Antibody Fv variants against a phage integrase SAM-like domain

The starting design was an antibody Fv directed at the phage integrase SAM-like domain-containing protein of Pseudozobellia thermophila. All structures and binding outcomes here are computed predictions, with no measurements behind them.

Target: MHLSGNTLTDIVETKDHYVLLQRLGRNRSDIHQFMAKLSSYMGEPRTHGQFKRFNRLRQMAKDLVVSNEEIGSTVRHGHNEFYISGLYQKHLARFKSFAHEVSDYLGELKEG

Starting design: VH: EVKLVESGGDLVKPGGSLKLSCAASGFTFSSYGMSWVRQTPDKRLEWVATINSGGSSTYYPDSVKGRFTISRDNAKNTLYLQMSSLKSEDTAMYYCARLSRASSSAMDYWGQGTTVTVSS VL: DIELTQSPSSLTVTAGEKVTMSCKSSQSSSLSVNNDVLLTWYQQKPGQPPKLLIYWADERESGVPDRFTGSGSGRDFTLTISSVQAEDLAVYYCQNFDDGITTFGAGTKLELK

In silico complex, binder last:
């Protein structure tokens, strides 16, 4: 069980899984923040092209939530740490691309 | 300028022991997982051992499990492979390799290798 | 245990030709996270250690020329060199990683006429 004591041994032994689950939780919160921006008045598409981008971005967000949950499940089932770390790094790359595209989309709407 | 330099390869008799070292420089050694990979005389590559960045987890194929021990000293930027109960099939060039942070299983830098020959 | 079968075992081609080589895995990953596969390609020139070319089946390592392309999914993976150069003379190895176990293919040797 996780202990919140001051011993370095306790922190080191639980830290890799605990740290990764915390990072997944923060990433899930970030995904939802971008989804909220996308679903706000600021994200409302006005043209057919914007509507297509909006729907694609919504689908990317859903896929990121699923990926986050599947990686979390993999961590909890005790699969190899290098496998989990690789999956997480590739997931973060996808998240960063999504966040950039959302920002570009919202920037376009502001100008238009 | 990532640099990995293996040493300690030698001629040993079957049943013998040998310890290989790999000196790392040009990167933060304690932030990377590391592996040993050997290349046999027929040029096949065989994974030998992997250790995580902190040294708390080690992994081996069945062919060497119980005979080889991977370890690291993060204060000295050095990776080790302790080999025992050596067999003729352990004859190979032994490479030290750094695991990529982008993939965690891809080996993005390799040393020059050190040769182990197991022969009576 | 996963086996990787590389084919062909050797190729002889003329500079400028397109080259394709195969790496086939004996089983697929049991995890279904976006069909991502830890499949890696290495180049080993004579007298040198292996050099990383491709990871995650299709991502080029920094500094690797665009003529190298990785592709494939499931069990079947391909390395393509769109226009072979003289410096591409090497043995090419694939590597699989599945839940802690690393396996290499036997290699494909590329020679130039």
């Amino acid at each position: 069980m996780h202990l919140s004591g001051n011993t370095l041994t306790d922190i080191v032994e639980t830290k890799d899984h605990y740290v990764l689950l915390q990072r997944l939780g923060r990433n899930r919160s970030d995904i939802h923040q971008f989804m909220a921006k996308l679903s706000s008045y600021m994200g409302e598409p006005r043209t057919h092209g914007q509507f297509k981008r909006f729907n694609r971005l919504r689908q990317m967000a859903k896929d990121l939530v699923v990926s986050n949950e599947e990686i979390g499940s993999t961590v909890r089932h005790g699969h190899n740490e290098f496998y989990i770390s690789g999956l997480y790094q590739k997931h973060l790359a996808r998240f960063k691309s999504f966040a950039h595209e959302v920002s570009d989309y919202l920037g376009e709407l502001k100008e238009g | 300028e990532v640099k990995l330099v293996e040493s300690g390869g030698d001629l040993v008799k079957p049943g013998g022991s040998l310890k290989l070292s790999c000196a790392a420089s040009g990167f933060t050694f304690s932030s990377y997982g590391m592996s040993w990979v050997r290349q046999t005389p027929d040029k096949r590559l065989e994974w030998v051992a992997t250790i995580n960045s902190g040294g708390s987890s080690t992994y081996y194929p069945d062919s060497v499990k119980g005979r080889f021990t991977i370890s690291r000293d993060n204060a000295k930027n050095t990776l080790y492979l302790q080999m025992s109960s050596l067999k003729s099939e352990d004859t190979a060039m032994y490479y030290c390799a750094r695991l990529s942070r982008a993939s965690s299983s891809a080996m993005d830098y390799w040393g020059q290798g050190t040769t182990v020959t197991v022969s009576s | 245990d996963i086996e990787l079968t590389q084919s062909p075992s050797s190729l002889t081609v003329t500079a400028g030709e397109k080259v394709t080589m195969s790496c086939k895995s004996s089983q697929s990953s049991s995890l279904s996270v976006n069909n991502d596969v830890l499949l890696t390609w290495y180049q080993q020139k004579p007298g040198q250690p292996p050099k990383l070319l491709i990871y995650w089946a299709d991502e080029r390592e920094s500094g690797v020329p665009d003529r190298f392309t990785g592709s494939g999914s499931g069990r079947d993976f391909t390395l393509t060199i769109s226009s072979v150069q003289a410096e591409d003379l090497a043995v090419y190895y694939c590597q699989n990683f599945d839940d802690g176990i690393t396996t290499f293919g036997a290699g494909t040797k590329l020679e130039l006429k």

H: and L: mark heavy- and light-chain residues, numbered sequentially along each chain; unprefixed residues are the target's.

The Fv sat over the helix running from Glu81 to Arg94 and the loop before it. H:Thr50, H:Asn52, H:Tyr59, H:Leu99, H:Ser104 and L:Phe97 surrounded Phe82, while CDR-H2 hydrogen-bonded to Glu81. The light chain covered Tyr83 and Leu87 and formed salt bridges with Lys90 and Arg94.

1. H:Ser103→Asn + L:Leu31→Pro. The CDR-H3 serine grazed Phe82 and Gly86, and the CDR-L1 leucine packed against Tyr83. The mutant was computed to be unfavorable relative to the start. Asparagine only brushed Gly86 and Gln89, and proline made no steady contact. CDR-L1 gained contacts with Ser67 and Glu70, but the L:Asp36–Arg94 salt bridge and H:Ser57–Glu81 hydrogen bond disappeared. Proline may have reshaped its loop.

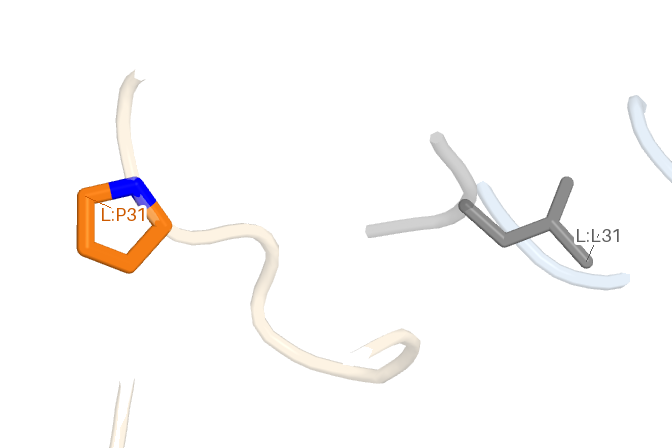
L:Leu31→Pro, with the old binder overlaid on the new pose, the old side chain gray and the new one orange; target residues, blue in close-ups, are too distant to appear. Only one of the repeated predictions is pictured each time, with dashes for its possible hydrogen bonds; the discussion ignores those that don't recur across predictions.

2. L:Leu31→Phe + L:Asp99→Gly. Leucine lay against Tyr83, while the CDR-L3 aspartate hydrogen-bonded to His79 and the Asn80 backbone. The computed effect was neutral. Phenylalanine spread across Glu70, Thr74, Tyr83 and Leu87, whereas glycine lost hold of the target. Added packing may have offset the missing hydrogen bonds.

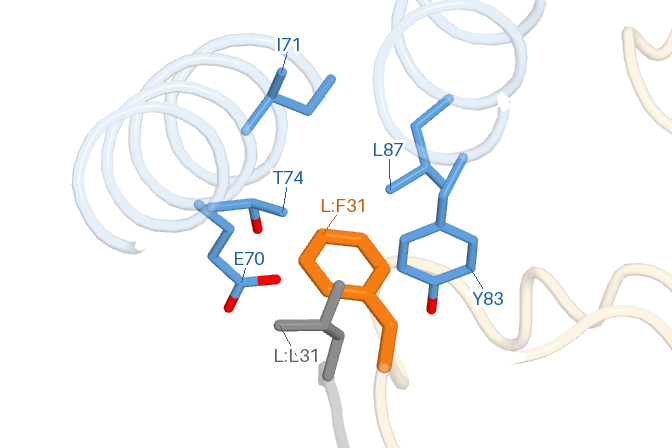
L:Leu31→Phe near Glu70, Thr74, Tyr83 and Leu87, with the old binder overlaid on the new pose.

3. H:Leu99→Pro + H:Ser104→Val. Both CDR-H3 residues packed against Phe82, and the serine also hydrogen-bonded to Ser85. This pair was computed to be strongly unfavorable, and the complex could not be modelled with confidence. Proline restricts the backbone and valine lacks a hydroxyl, so either could have disturbed the pocket around Phe82.

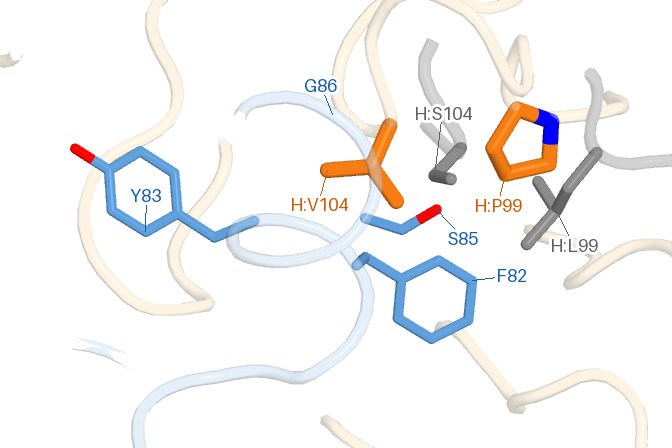
H:Leu99→Pro + H:Ser104→Val beside Phe82, Tyr83, Ser85 and Gly86.

4. L:Leu31→Phe + L:Ser32→Lys. In CDR-L1, the leucine touched Tyr83 and the serine had no regular partner. Predicted binding was essentially unchanged. Phenylalanine packed against Tyr83 and Leu87 and made a backbone hydrogen bond to Tyr83, which lysine merely grazed. An aromatic ring again seemed to fit without evident benefit.

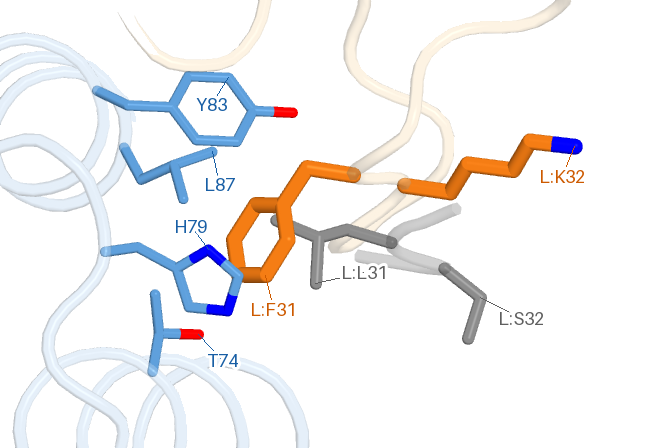
L:Leu31→Phe + L:Ser32→Lys with Thr74, His79, Tyr83 and Leu87.

5. L:Phe97→Leu + L:Thr102→Tyr. In CDR-L3, the phenylalanine rested on Phe82 and Tyr83, while the threonine had no steady contact. The mutant was computed to be favorable and became the running best. Leucine kept both aromatic partners, tyrosine brushed Phe82, and the pose shifted. H:Ser104 gained hydrogen bonds to the Phe82 and Gly86 backbones, and the H:Arg101 backbone bonded to Gln89, although some packing on Glu81, Tyr83 and Lys90 was lost. The pair probably let CDR-H3 settle more closely against the helix.

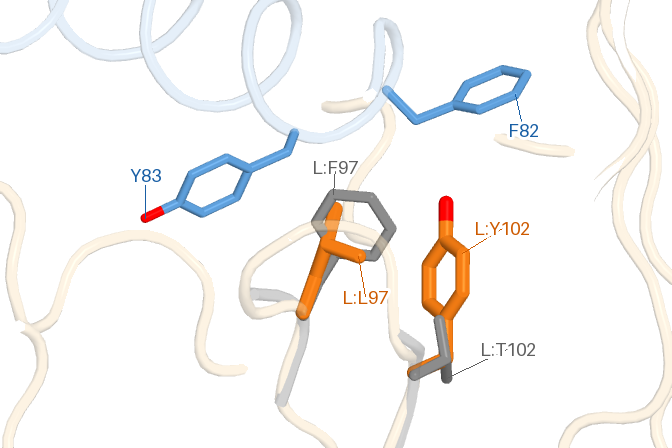
L:Phe97→Leu + L:Thr102→Tyr beside Phe82 and Tyr83, with the old binder overlaid on the new pose.

6. H:Ser31→Arg + H:Ser53→Leu. The first serine, in CDR-H1, lacked a steady partner; the second, in CDR-H2, now hydrogen-bonded to Asp10 and Glu13. Against the new running best, the result was computed to be neutral. Arginine approached Asp10 without forming a salt bridge, and leucine packed against Glu13. This acidic edge appeared permissive.

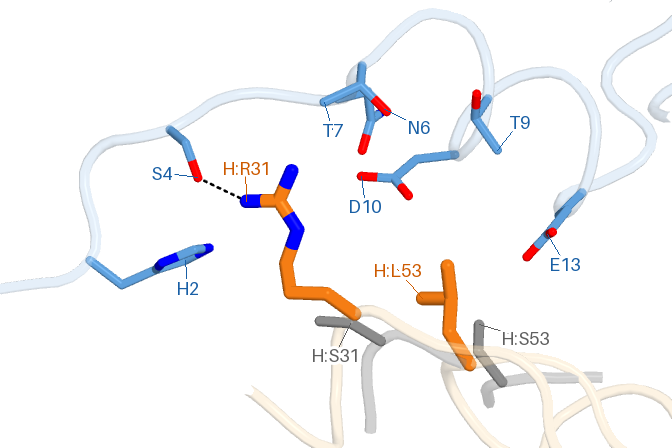
H:Ser31→Arg + H:Ser53→Leu near Asn6, Thr9, Asp10 and Glu13.

7. L:Trp56→Asp + L:Gly100→Gln. The CDR-L2 tryptophan covered Gln89, Lys90 and Ala93, and the CDR-L3 glycine skimmed Asn80 and Tyr83. Together the substitutions were computed to be unfavorable. Aspartate made only a backbone hydrogen bond to Lys90, and glutamine packed against Asn80. L:Asp58 and L:Glu59 gained salt bridges with Lys90, but these perhaps could not replace the broad indole surface. Losing glycine's flexibility may also have mattered.

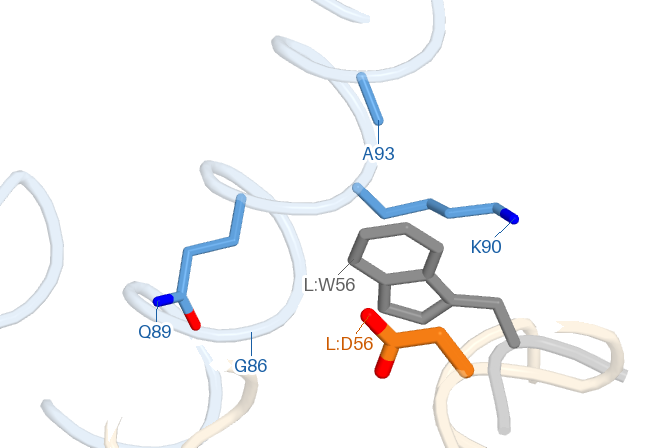
L:Trp56→Asp facing Gly86, Gln89, Lys90 and Ala93.

8. L:Leu31→Tyr + L:Asp58→Glu. Leucine now packed against Glu70 and Leu87, while the CDR-L2 aspartate lightly touched Lys90. The prediction stayed level with the running best. Tyrosine lay against Glu70 and Tyr83 and hydrogen-bonded to Thr74; glutamate found no steady partner. Like phenylalanine, tyrosine seemed an acceptable alternative to leucine.

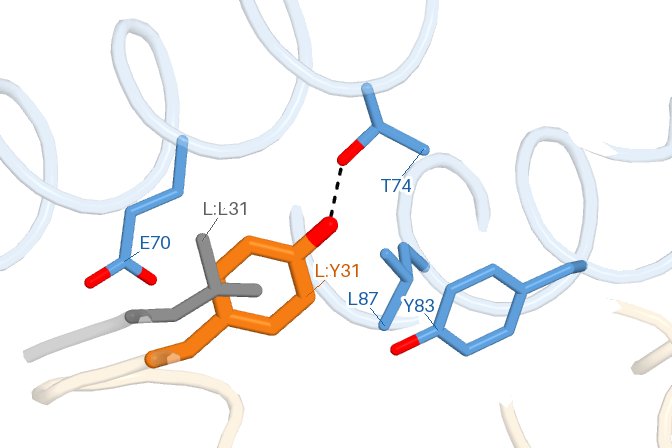
L:Leu31→Tyr among Glu70, Thr74, Tyr83 and Leu87.

9. H:Ser104→Ala + L:Val33→His. The serine hydrogen-bonded to the Phe82 and Gly86 backbones, and the CDR-L1 valine packed against Asp63, Val66 and Ser67. An unfavorable change was computed. Alanine kept the packing on Phe82 and a backbone bond to Gln89 but lost the bonds to Phe82 and Gly86. Histidine contacted only Glu70, and L:Leu31 moved toward His79 and Tyr83. The missing hydroxyl and the rearranged CDR-L1 were both plausible causes.

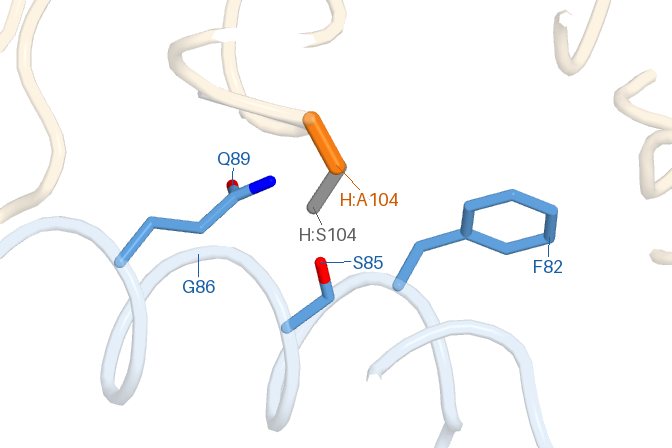
H:Ser104→Ala next to Phe82, Ser85, Gly86 and Gln89.

10. H:Arg101→Tyr + L:Gly100→Trp. The CDR-H3 arginine bonded to Gln89 through its backbone, and the glycine lay just within reach of Asn80 and Tyr83. This mutant was computed to be unfavorable. Tyrosine preserved the backbone bond and tryptophan added packing on Gly78, His79 and Asn80, so the contacts did not explain the decline. As in mutant 7, replacing glycine may have strained CDR-L3.

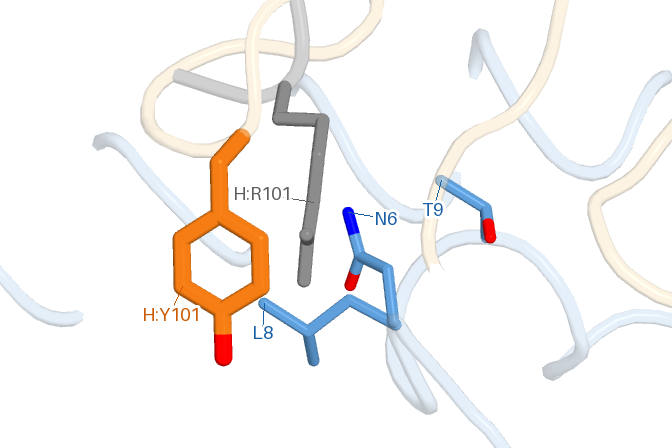
H:Arg101→Tyr near Asn6, Leu8 and Thr9.

11. H:Tyr59→Lys + L:Leu97→Val. The CDR-H2 tyrosine spanned Asn80, Glu81 and Phe82 and hydrogen-bonded to Glu81; the leucine packed against Phe82 and Tyr83. The combination was computed to be unfavorable. Lysine retained only Phe82, the shorter valine scarcely reached Tyr83, and H:Ser104 let go of Phe82 while gaining a bond to Gln89. The enclosure around the two target rings had probably loosened.

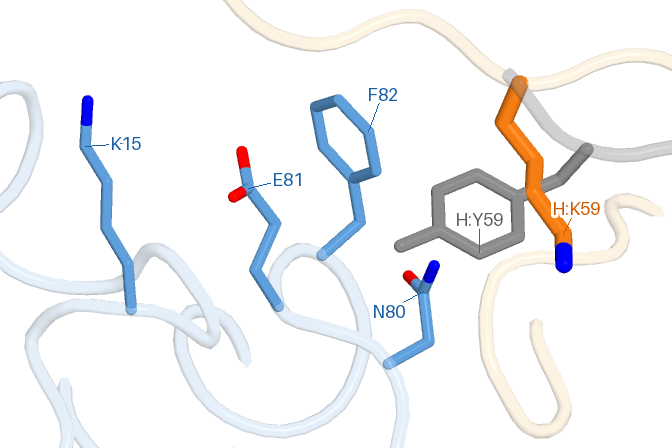
H:Tyr59→Lys with Lys15, Asn80, Glu81 and Phe82.

12. H:Tyr59→Leu + L:Asp99→Trp. The tyrosine covered Asn80 through Phe82, and the aspartate hydrogen-bonded to His79. This time the computed outcome was neutral. Leucine packed against Asn80 and Phe82, tryptophan lay against His79 and Tyr83, and L:Asp98 gained a hydrogen bond to Tyr83. The tyrosine's bond to Glu81 thus seemed dispensable here, making its loss a less likely sole explanation for mutant 11.

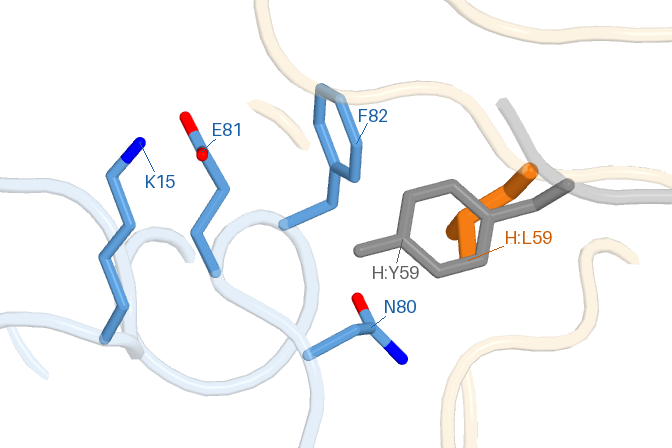
H:Tyr59→Leu with Lys15, Asn80, Glu81 and Phe82.

13. H:Ser53→Asp + L:Leu38→Met. The serine bonded to Asp10 and Glu13, and the CDR-L1 leucine sat on Tyr83, Gly86 and Leu87. Neither gain nor loss was predicted. Aspartate made no steady contact, plausibly because like charges repel, while methionine reproduced the leucine's hydrophobic packing. The serine's hydrogen bonds again looked expendable.

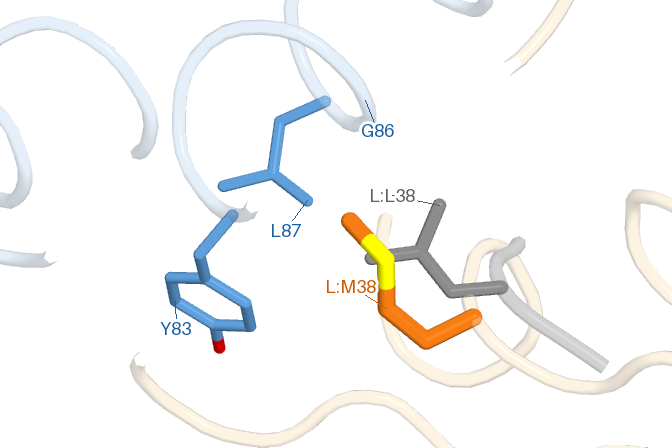
L:Leu38→Met against Tyr83, Gly86 and Leu87.

14. H:Arg101→Tyr + H:Ala102→His. In CDR-H3, the arginine's backbone bonded to Gln89, which the alanine just touched. The pair was computed to be neutral. Both new residues made only glancing contact with Gln89. Tolerance of tyrosine here pointed toward L:Gly100→Trp as the liability in mutant 10, although histidine could have masked a cost.

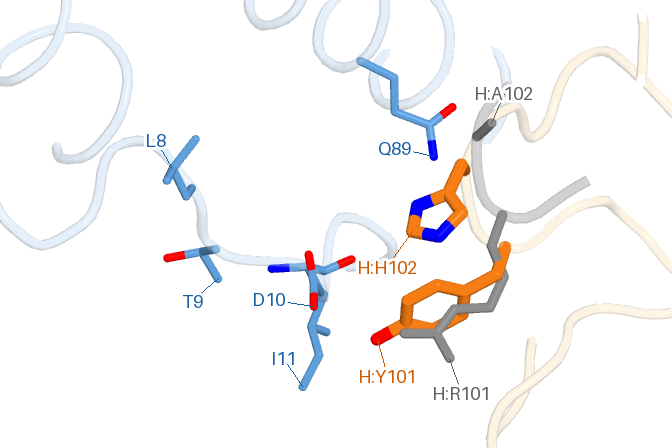
H:Arg101→Tyr + H:Ala102→His near Leu8, Thr9, Asp10, Ile11 and Gln89.

15. H:Ser31→Gln + L:Asp99→Asn. The serine had no regular contact, while the aspartate packed against His79 and hydrogen-bonded to it. Computed binding remained about the same. Glutamine likewise found no partner, and asparagine kept both interactions, suggesting that His79 did not require a negative charge opposite it.

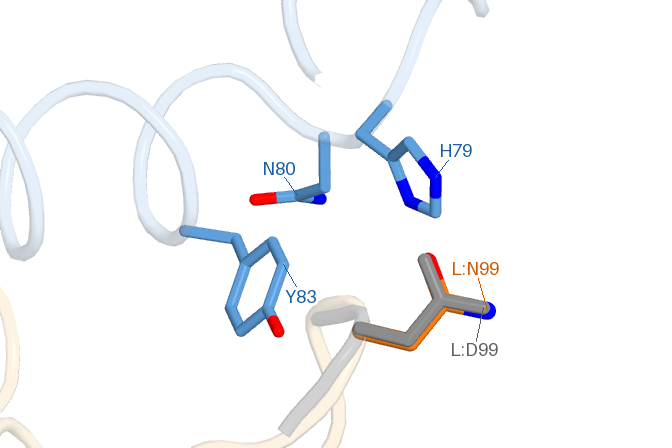
L:Asp99→Asn beside His79, Asn80 and Tyr83.

16. H:Leu99→Ile + H:Ala102→Val. In CDR-H3, the leucine packed against Phe82 and the alanine grazed Gln89. The mutant was computed to be favorable and replaced the running best. Both new residues kept those partners, while H:Asn52 regained packing on Glu81 and L:Asp98 bonded to Tyr83. Those additions had also appeared in neutral mutants, so contacts alone did not explain the gain. The β-branched side chains may have steadied the loop.

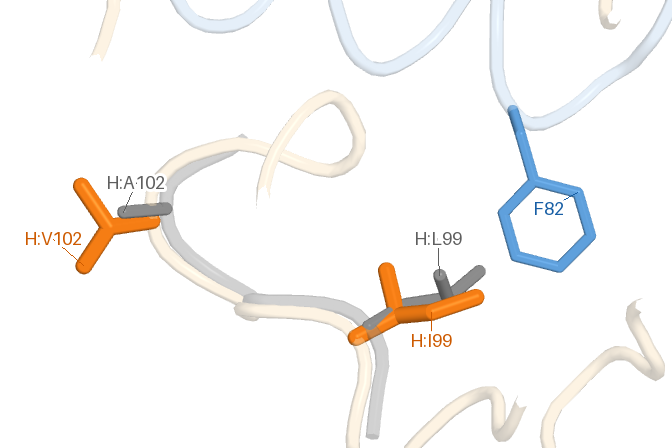
H:Leu99→Ile + H:Ala102→Val with Phe82.

Mutant 16 was the overall best, computed to be far more favorable than the start. It carried L:Phe97→Leu + L:Thr102→Tyr and H:Leu99→Ile + H:Ala102→Val; within each pair, credit could not be divided.

Final design: VH: EVKLVESGGDLVKPGGSLKLSCAASGFTFSSYGMSWVRQTPDKRLEWVATINSGGSSTYYPDSVKGRFTISRDNAKNTLYLQMSSLKSEDTAMYYCARISRVSSSAMDYWGQGTTVTVSS VL: DIELTQSPSSLTVTAGEKVTMSCKSSQSSSLSVNNDVLLTWYQQKPGQPPKLLIYWADERESGVPDRFTGSGSGRDFTLTISSVQAEDLAVYYCQNLDDGIYTFGAGTKLELK

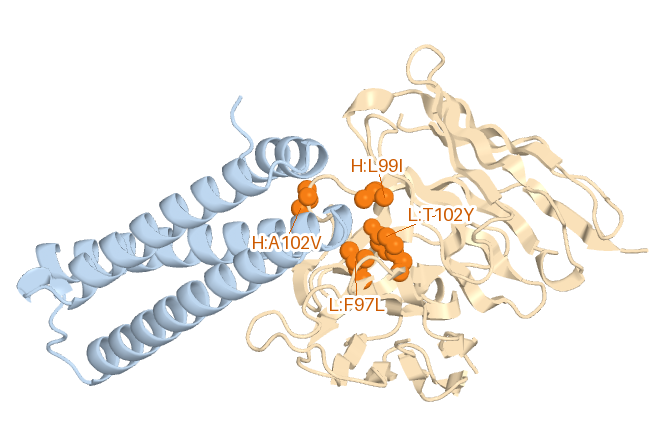
The final complex, with the target pale blue, the binder pale orange and side chains that differ from the start as orange spheres.

The predictions favored a binder that enclosed Phe82 and Tyr83. Phe82 was held by aliphatic H:Ile99, a ring or sizeable aliphatic side chain at H:59, and H:Ser104, whose small hydroxyl-bearing side chain could reach the helix backbone. Tyr83 and Leu87 suited hydrophobic partners: leucine at L:97, leucine or methionine at L:38, and leucine or an aromatic residue at L:31. Farther along the helix, L:Trp56 supplied a broad face for Gln89, Lys90 and Ala93. Polar residues completed the final interface, with H:Asn52 and H:Ser57 bonding to Glu81 and L:Asn34 to Ser67, Glu70 and Arg94, beside the compact L:Val33.

H:31, H:53 and L:99 tolerated varied chemistry, and extra contacts or salt bridges did not reliably improve predicted binding. With the caveat that all were tested in pairs, the predictions argued against proline at H:99 or L:31, removing the H:Ser104 hydroxyl, enlarging L:Gly100 or L:Val33, shrinking L:Trp56 or L:Leu97, and placing lysine at H:59.